Designing a minibinder against a gammaproteobacterial Fe-S protein

An arginine near the end of the target's chain marked one edge of the binding site, its positive charge set between a glutamate and a tyrosine. The target was an Fe-S protein from Gammaproteobacteria, possibly a single domain of it, and a 71-residue minibinder met this mostly helical surface with its third and fourth helices. Every structure and binding effect described here was computed, and none was measured.

Target sequence: MTKHVKTPCIGVCSTSIGDTVCRGCKRFAHEVIGWNGYDESQRQLVVNRLDAFLTTIVTHKIDIIDKEQLFTQLRYQQVKVDTTLSPSRWVYELLRAGSAQIQNTEAYGFRLKPEWQRFSLEEIKQFLDQDFFTLSSAHYERYISR

Starting binder: QKMTEEDLQKVIEEASEEDKKLLRKYAKNYKANGEDAKKIAKALIRAAEKVFPDDPMAPYKLFYYLQRLPQ

The predicted pose of the binder on its target:
Amino acid sequence: MTKHVKTPCIGVCSTSIGDTVCRGCKRFAHEVIGWNGYDESQRQLVVNRLDAFLTTIVTHKIDIIDKEQLFTQLRYQQVKVDTTLSPSRWVYELLRAGSAQIQNTEAYGFRLKPEWQRFSLEEIKQFLDQDFFTLSSAHYERYISR
Amino acid sequence: QKMTEEDLQKVIEEASEEDKKLLRKYAKNYKANGEDAKKIAKALIRAAEKVFPDDPMAPYKLFYYLQRLPQ
């Protein structure tokens, strides 16, 4: 059985004129345009970059305390995510799917670090998304843009 | 794996004079809007690749080290 890399976009992917990073999936604009022409190793490199960034971003604010419970909650909430990706991707996608529905983060297998507990999960989701966009844009400008 | 003050100071020392000024301004009490955050991240990328060539995520870890909340 050949492993197929899932497309990172989850229904909203914008590469509007002037944007070098998709606001939804955080792929670079040229990666979005070229995606269907990539082979599986090229797609995996893109996904690995996104997963590494997201791991750094999420673990700054969030402790993953029970990976198995987190997976169970993904399944229960019918959140579609590539389960071979990091638990940080799982948390990010749970928050994007319905942060307002999460009343007890520890029941989902994660918790906010103490310094972030004063914020709502909707605010946390927005902070994660902004950082993901900002850091991906900085990376593009250093290594891709010339 | 965890960035330290020593790691940040190594990166600041390797930065250009313009980048040093930016990084030192924010090293103590980092609060940044989107434009400042991107400038800081780019300064860290430029300097950290010299100090940590084997860790491509080092500049992003340092970005969060700068955002550490007051103790």
């Amino acid at each position: 059985m050949t492993k197929h890399v899932k497309t990172p976009c989850i229904g909203v992917c914008s590469t509007s004129i002037g944007d070098t990073v998709c606001r939804g999936c955080k792929r670079f604009a040229h990666e979005v345009i070229g995606w269907n022409g990539y082979d599986e190793s090229q797609r995996q490199l893109v996904v690995n970059r996104l997963d590494a960034f997201l791991t750094t971003i999420v673990t700054h604010k969030i402790d993953i305390i029970d990976k198995e419970q987190l997976f169970t909650q993904l399944r229960y909430q019918q959140v579609k995510v590539d389960t071979t990706l990091s638990p940080s991707r799982w948390v990010y996608e749970l928050l994007r799917a319905g942060s307002a529905q999460i009343q007890n983060t520890e029941a989902y297998g994660f918790r906010l670090k103490p310094e972030w507990q004063r914020f709502s999960l909707e605010e946390i989701k927005q902070f994660l998304d902004q950082d993901f966009f900002t850091l991906s844009s900085a990376h593009y400008e250093r290594y891709i843009s010339r | 794996q965890k960035m330290t003050e020593e790691d940040l100071q190594k990166v600041i020392e390797e930065a250009s004079e313009e980048d040093k000024k930016l990084l030192r301004k924010y090293a103590k009490n980092y609060k940044a809007n989107g434009e400042d955050a991107k400038k800081i991240a780019k300064a860290l990328i430029r300097a950290a690749e010299k100090v940590f060539p084997d860790d491509p995520m080092a500049p992003y870890k340092l970005f969060y080290y700068l955002q550490r909340l007051p103790q």

Each candidate was made from the template, meaning the best design up to that point. Edits always refer to the binder.

1. According to the structural model, E49I/Y60K/F63M/Y64F decreased binding. The edits removed the binder groups that bonded to target R142 and Y143 (from E49), H139 (from Y60) and D131 (from Y64), along with the F63 ring beside target L135. The candidate could not be placed reliably, and no single edit could be blamed.

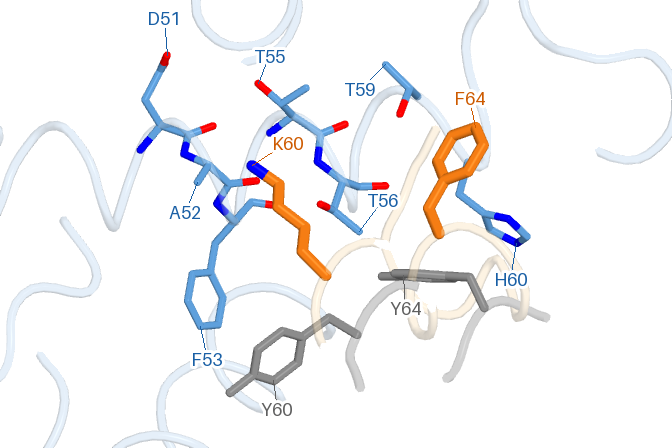
Y64F and Y60K near target F53, T56 and H60, with old side chains in gray, new ones in orange and target residues in blue. Throughout, dashed lines are the polar contacts of just the one model drawn; the text counts only contacts that most of the models share.

2. Grafting R46E onto the template left its predicted grip about the same. Arginine and glutamate alike only grazed target R142 from helix 3, which may be why reversing the charge mattered so little. The edit was not kept.

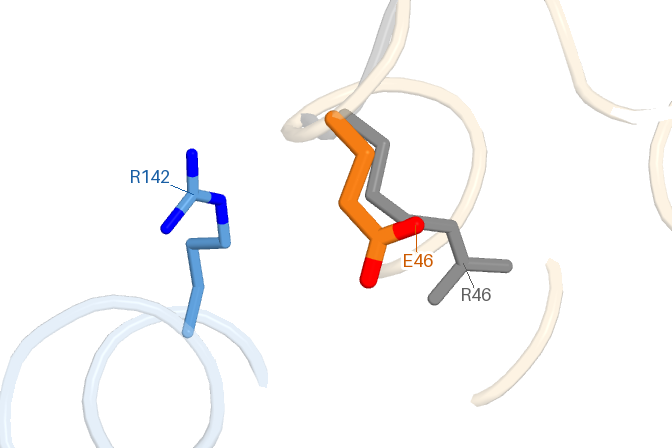
R46E beside target R142.

3. After K38M/E49Y/M57V/Y60M, the binder was predicted to bind more loosely. Binder K38 and E49 had formed salt bridges with target E141 and R142, while M57 and Y60 had rested against target F53. No dependable complex emerged, but losing both charges and trimming that packing could each have contributed.

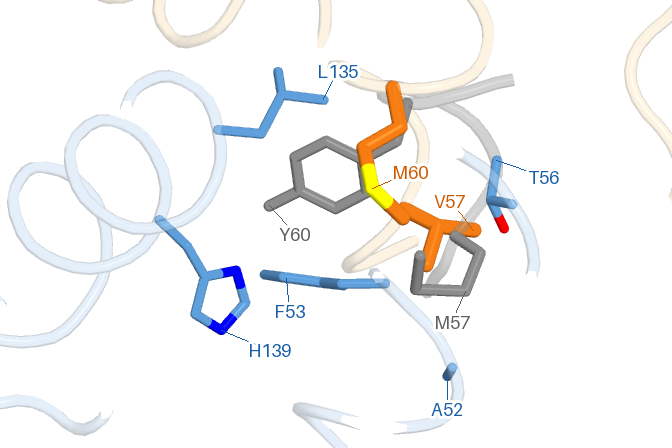
Y60M and M57V with target A52, F53, L135 and H139.

4. The A37S/F63W/Q67E candidate was predicted to bind less avidly than the template. Binder A37 and Q67 had only brushed target T134 and H60, whereas F63 had leaned on L135. Tryptophan may have been too bulky there, though the new arrangement was too uncertain to tell.

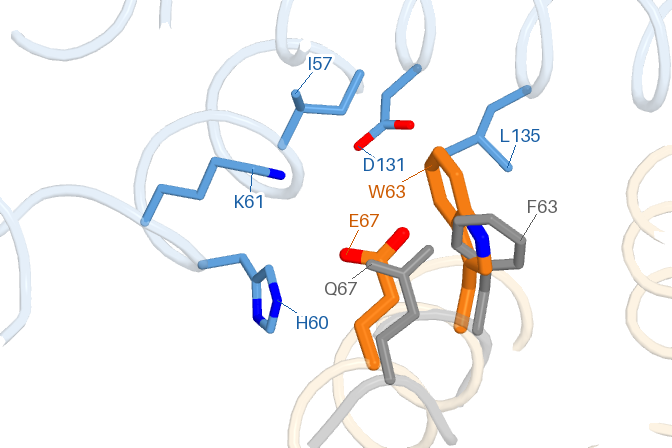
F63W and Q67E with target H60, D131 and L135.

5. In the model, A41L/R46E/E49L/M57F decreased binding. R46E alone had been neutral, so suspicion fell on the rest. Leucine could not keep the salt bridge from binder E49 to target R142, and the bulkier residues at 41 and 57 might have crowded target L135 and F53. Their actual contacts were unresolved.

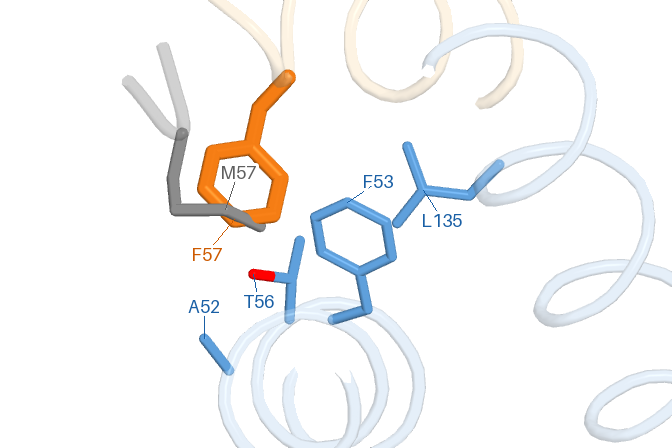
M57F with target A52, F53, T56 and L135.

6. Adding Q67L to the template loosened its predicted grip. The glutamine on helix 4 had made only glancing contact with target H60, and the leucine could not be located with confidence. The contacts did not explain this loss.

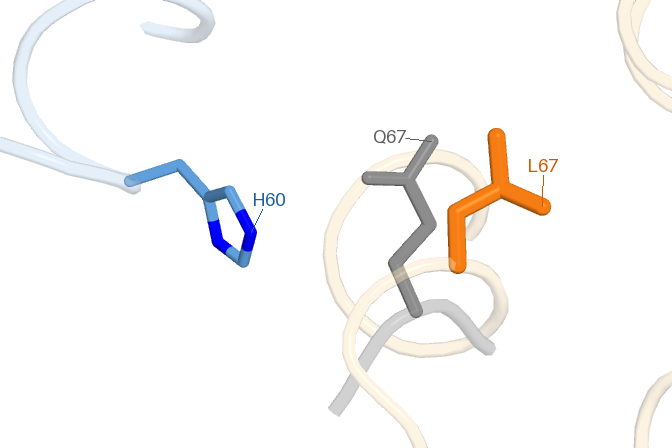
Q67L beside target H60.

7. After K38N, the binder was expected to hold on more loosely. The lysine had reached from helix 3 across target A138 to pair with E141. Asparagine is shorter and uncharged, so the missing salt bridge was a plausible cause, although no clear binding geometry was available to confirm it.

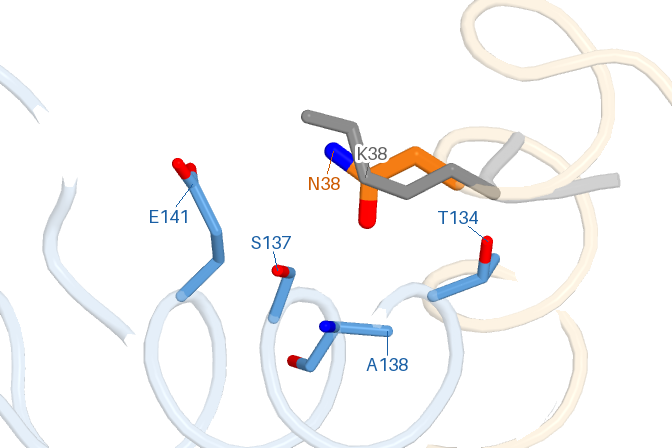
K38N with target S137, A138 and E141.

8. The G34N/K38Y/I45Y/M57T candidate was expected to bind less avidly than the template. It gave up the same lysine and added bulk along helix 3, where binder G34 had skimmed target T134 and I45 had nestled against A138, R142 and Y143. It also shortened the side chain facing target F53. With no settled complex, these effects could not be separated.

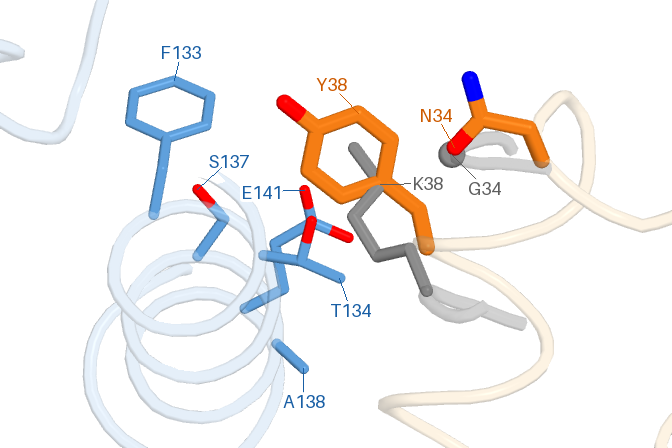
K38Y and G34N with target T134, S137, A138 and E141.

9. According to the structural model, E49K decreased binding. The binder's glutamate had formed a salt bridge with target R142 and a hydrogen bond with Y143. The lysine's position was uncertain, but a positive charge facing that arginine probably turned attraction into repulsion.

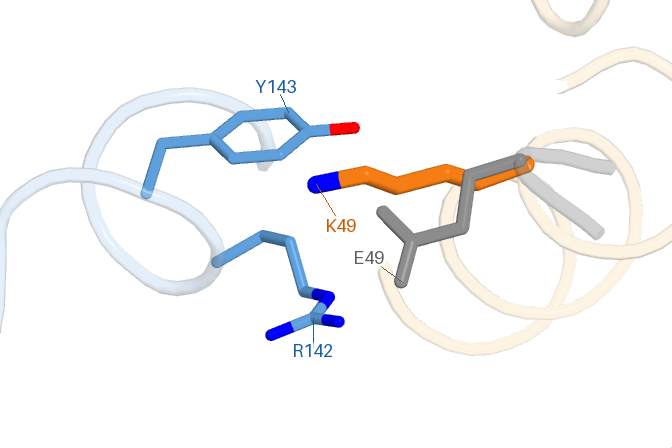
E49K with target R142 and Y143.

10. Grafting Y64V onto the template weakened its computed grip. From helix 4, the tyrosine had spanned target T56, I57, H60, D131 and L135, hydrogen bonding to D131. The candidate found no convincing fit, perhaps because valine, short and branched near the backbone, covers little surface and suits helices poorly.

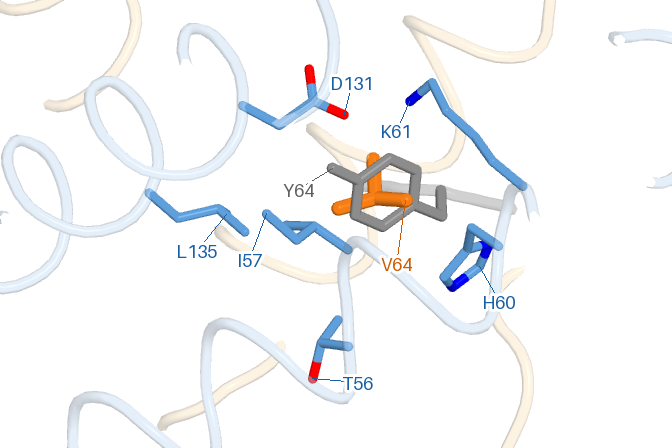
Y64V with target T56, I57, H60, D131 and L135.

11. After M57Q, the binder was predicted to bind tighter. Glutamine preserved the methionine's packing against target A52 and F53 and added a hydrogen bond to T56. A similar reach with a polar tip apparently suited this spot, even though binder Y64 lost touch with target T56 and L135. This candidate became the template.

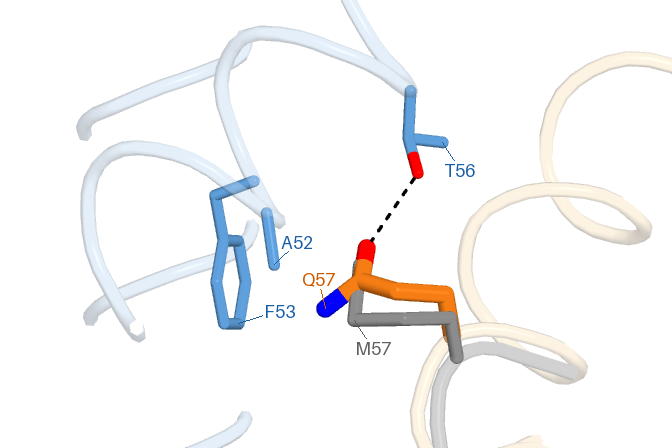
M57Q with target A52, F53 and T56.

12. The R46M/Q57R/Y64K/L69M candidate was expected to bind far less avidly than the template. It replaced the binder residues that hydrogen bonded to target T56 and D131, namely Q57 and Y64, as well as L69, which lay against target W116. Long, charged side chains may have been a poor match for the partly nonpolar surface around target F53 and I57, but no trustworthy structure showed this.

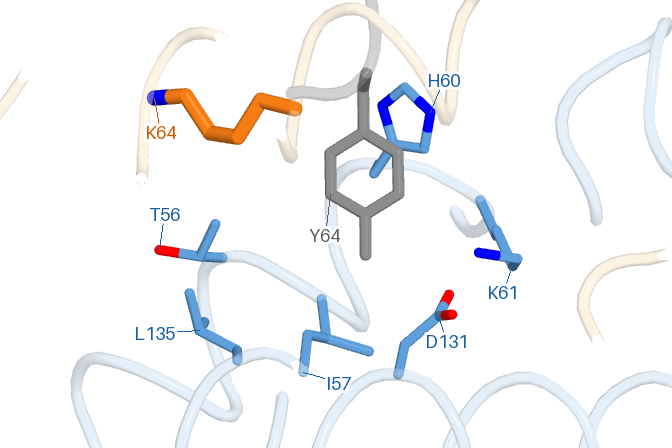
Y64K with target I57, H60, K61 and D131.

13. In the model, A41V/Y64L greatly decreased binding. Binder A41 had lightly touched target L135 and A138, while Y64 had sat against I57 and H60 and hydrogen bonded to D131. Leucine lacks the hydroxyl for that bond, but the new contacts were undetermined and the cause remained open.

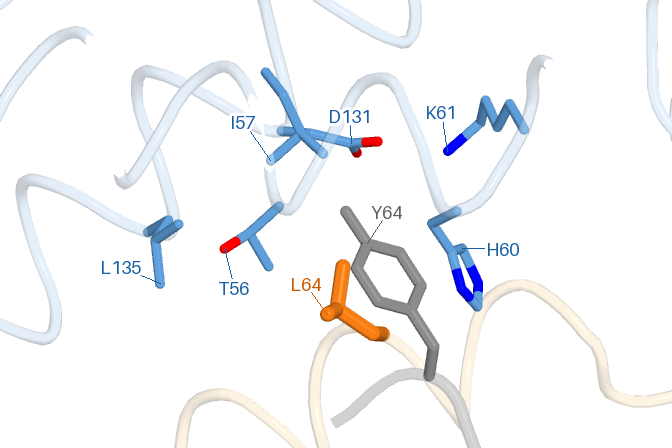
Y64L with target I57, H60 and D131.

14. Grafting A41V/R68M onto the template improved its predicted grip. Valine packed against target L135 and A138, which alanine had scarcely reached. Methionine settled against target H60 and E115, where arginine had made no lasting contact. Binder Y64 regained target T56 and L135, although Y60 stopped packing against H139, and L69 and P70 left W116. Added nonpolar contact from either edit could have helped, and both were carried forward.

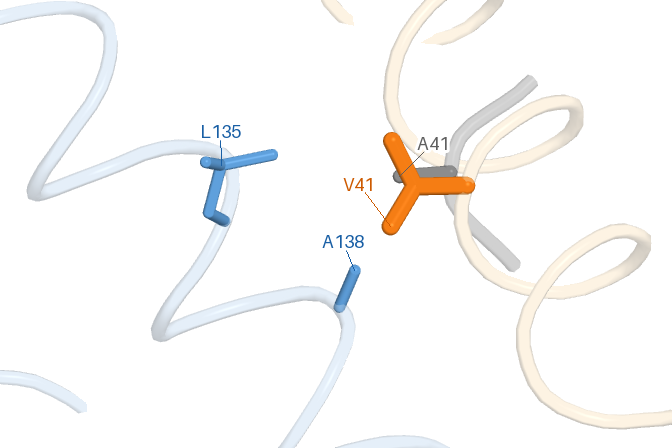
A41V with target L135 and A138.

15. After K38E/R46M, the binder was predicted to bind much more loosely. Binder K38 had lain along target S137 and paired with E141, and R46 had by now come to rest on R142. No reliable placement was found, but a glutamate facing E141 would be expected to repel it, in line with the earlier loss from K38N.

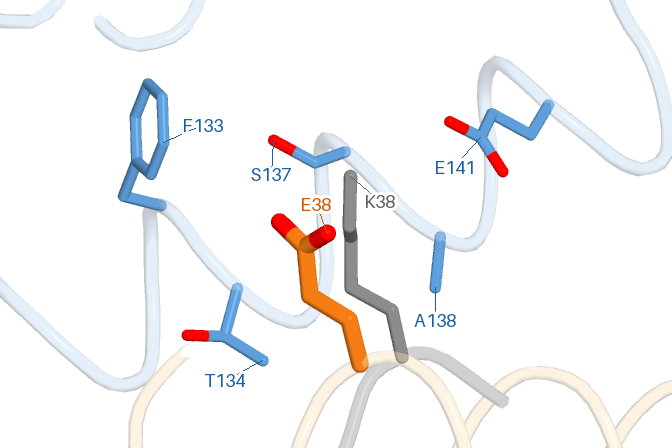
K38E with target S137, A138 and E141.

16. The Y64L candidate was expected to bind more avidly than the template. Leucine gave up target L135 and the hydrogen bond to D131, yet still packed against T56, I57, H60 and D131, with a new backbone hydrogen bond to H60. Binder Y60, F63 and M68 gained packing with target H139, T134 and W116 respectively, while I45 lost A138. The edit was kept. This sequence differed from candidate 13 only by R68M, suggesting that the leucine depended on having methionine in place of arginine one helical turn away.

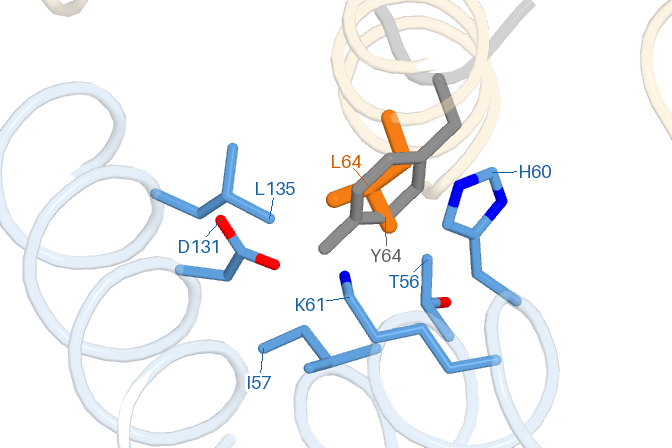
Y64L with target T56, I57, H60 and D131.

17. According to the structural model, E14A/I45L/P70A increased binding. Leucine touched target R142 and Y143 just as isoleucine had, and binder positions 14 and 70 made no steady contact before or after. Binder Q67 and Q71 reached target W116, and Q71 also met F119, while packing lapsed between Y60 and target H139, F63 and T134, and L64 and I57. Removing proline may have let the end of helix 4 adjust, but no edit was tested alone. All three joined the template.

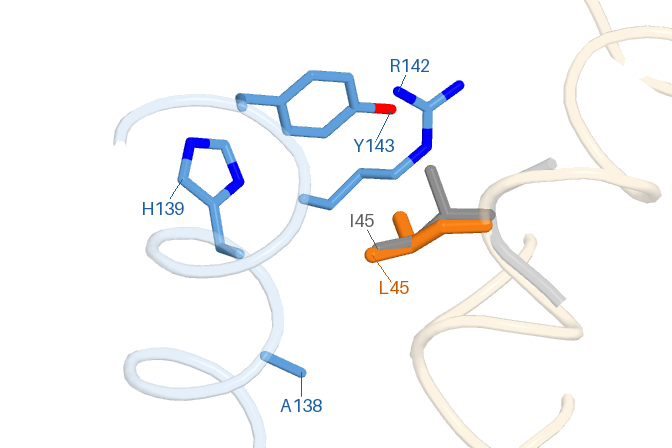
I45L with target A138, H139, R142 and Y143.

18. Adding N29G/R46K/F63Y/L66I to the template improved its computed grip. Tyrosine kept the phenylalanine's contact with target L135 and extended to T134, and lysine took over the arginine's place against R142. Binder positions 29 and 66 stayed off the interface, and Q67 lost target W116. The tyrosine's extra reach was one possible reason for the gain, but the edits were tested and kept as a group.

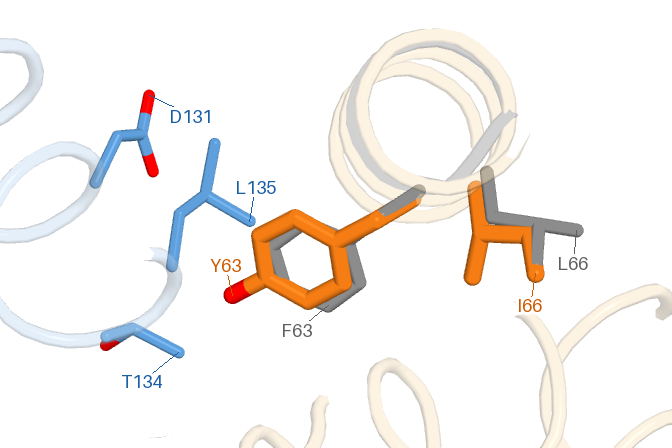
F63Y and L66I with target D131, T134 and L135.

Candidate 18 was the best design overall, with a confidently modelled interface and predicted binding far better than that of the start.

Final binder: QKMTEEDLQKVIEAASEEDKKLLRKYAKGYKANGEDAKKIVKALLKAAEKVFPDDPQAPYKLYLYIQMLAQ

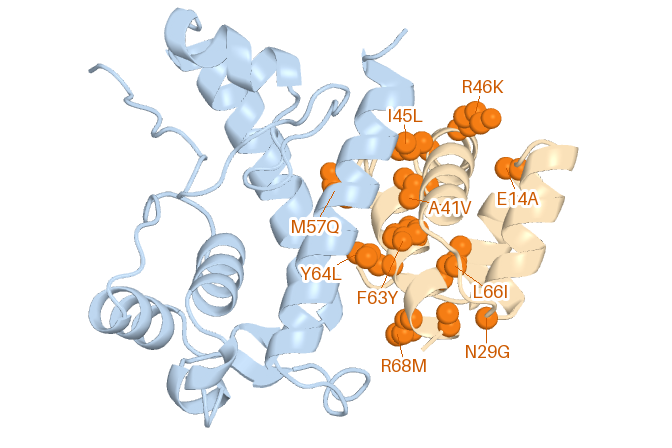
The whole final complex, with the target in pale blue, the binder in pale orange and side chains that differ from the start as orange spheres.

On binder helix 3, the predictions favored complementary charges: K38 and K42 facing target E141, and E49 facing R142. Among them sat moderately sized nonpolar residues, V41 against target L135 and A138, and L45 against R142 and Y143. Position 46 appeared more tolerant.

On helix 4, they favored glutamine at 57 to hydrogen bond with target T56. The best design also had tyrosines at 60 and 63 over target L135, with Y60 bonding to H139, though neither position was tested alone. Leucine at 64, against target T56, H60 and D131, was favored only alongside M68, which reached the target loop at E115 and W116.

The predictions argued against removing or reversing the charges at binder positions 38 and 49, against valine at 64 or leucine at 67 in the starting design, and against replacing Y64 while arginine remained at 68.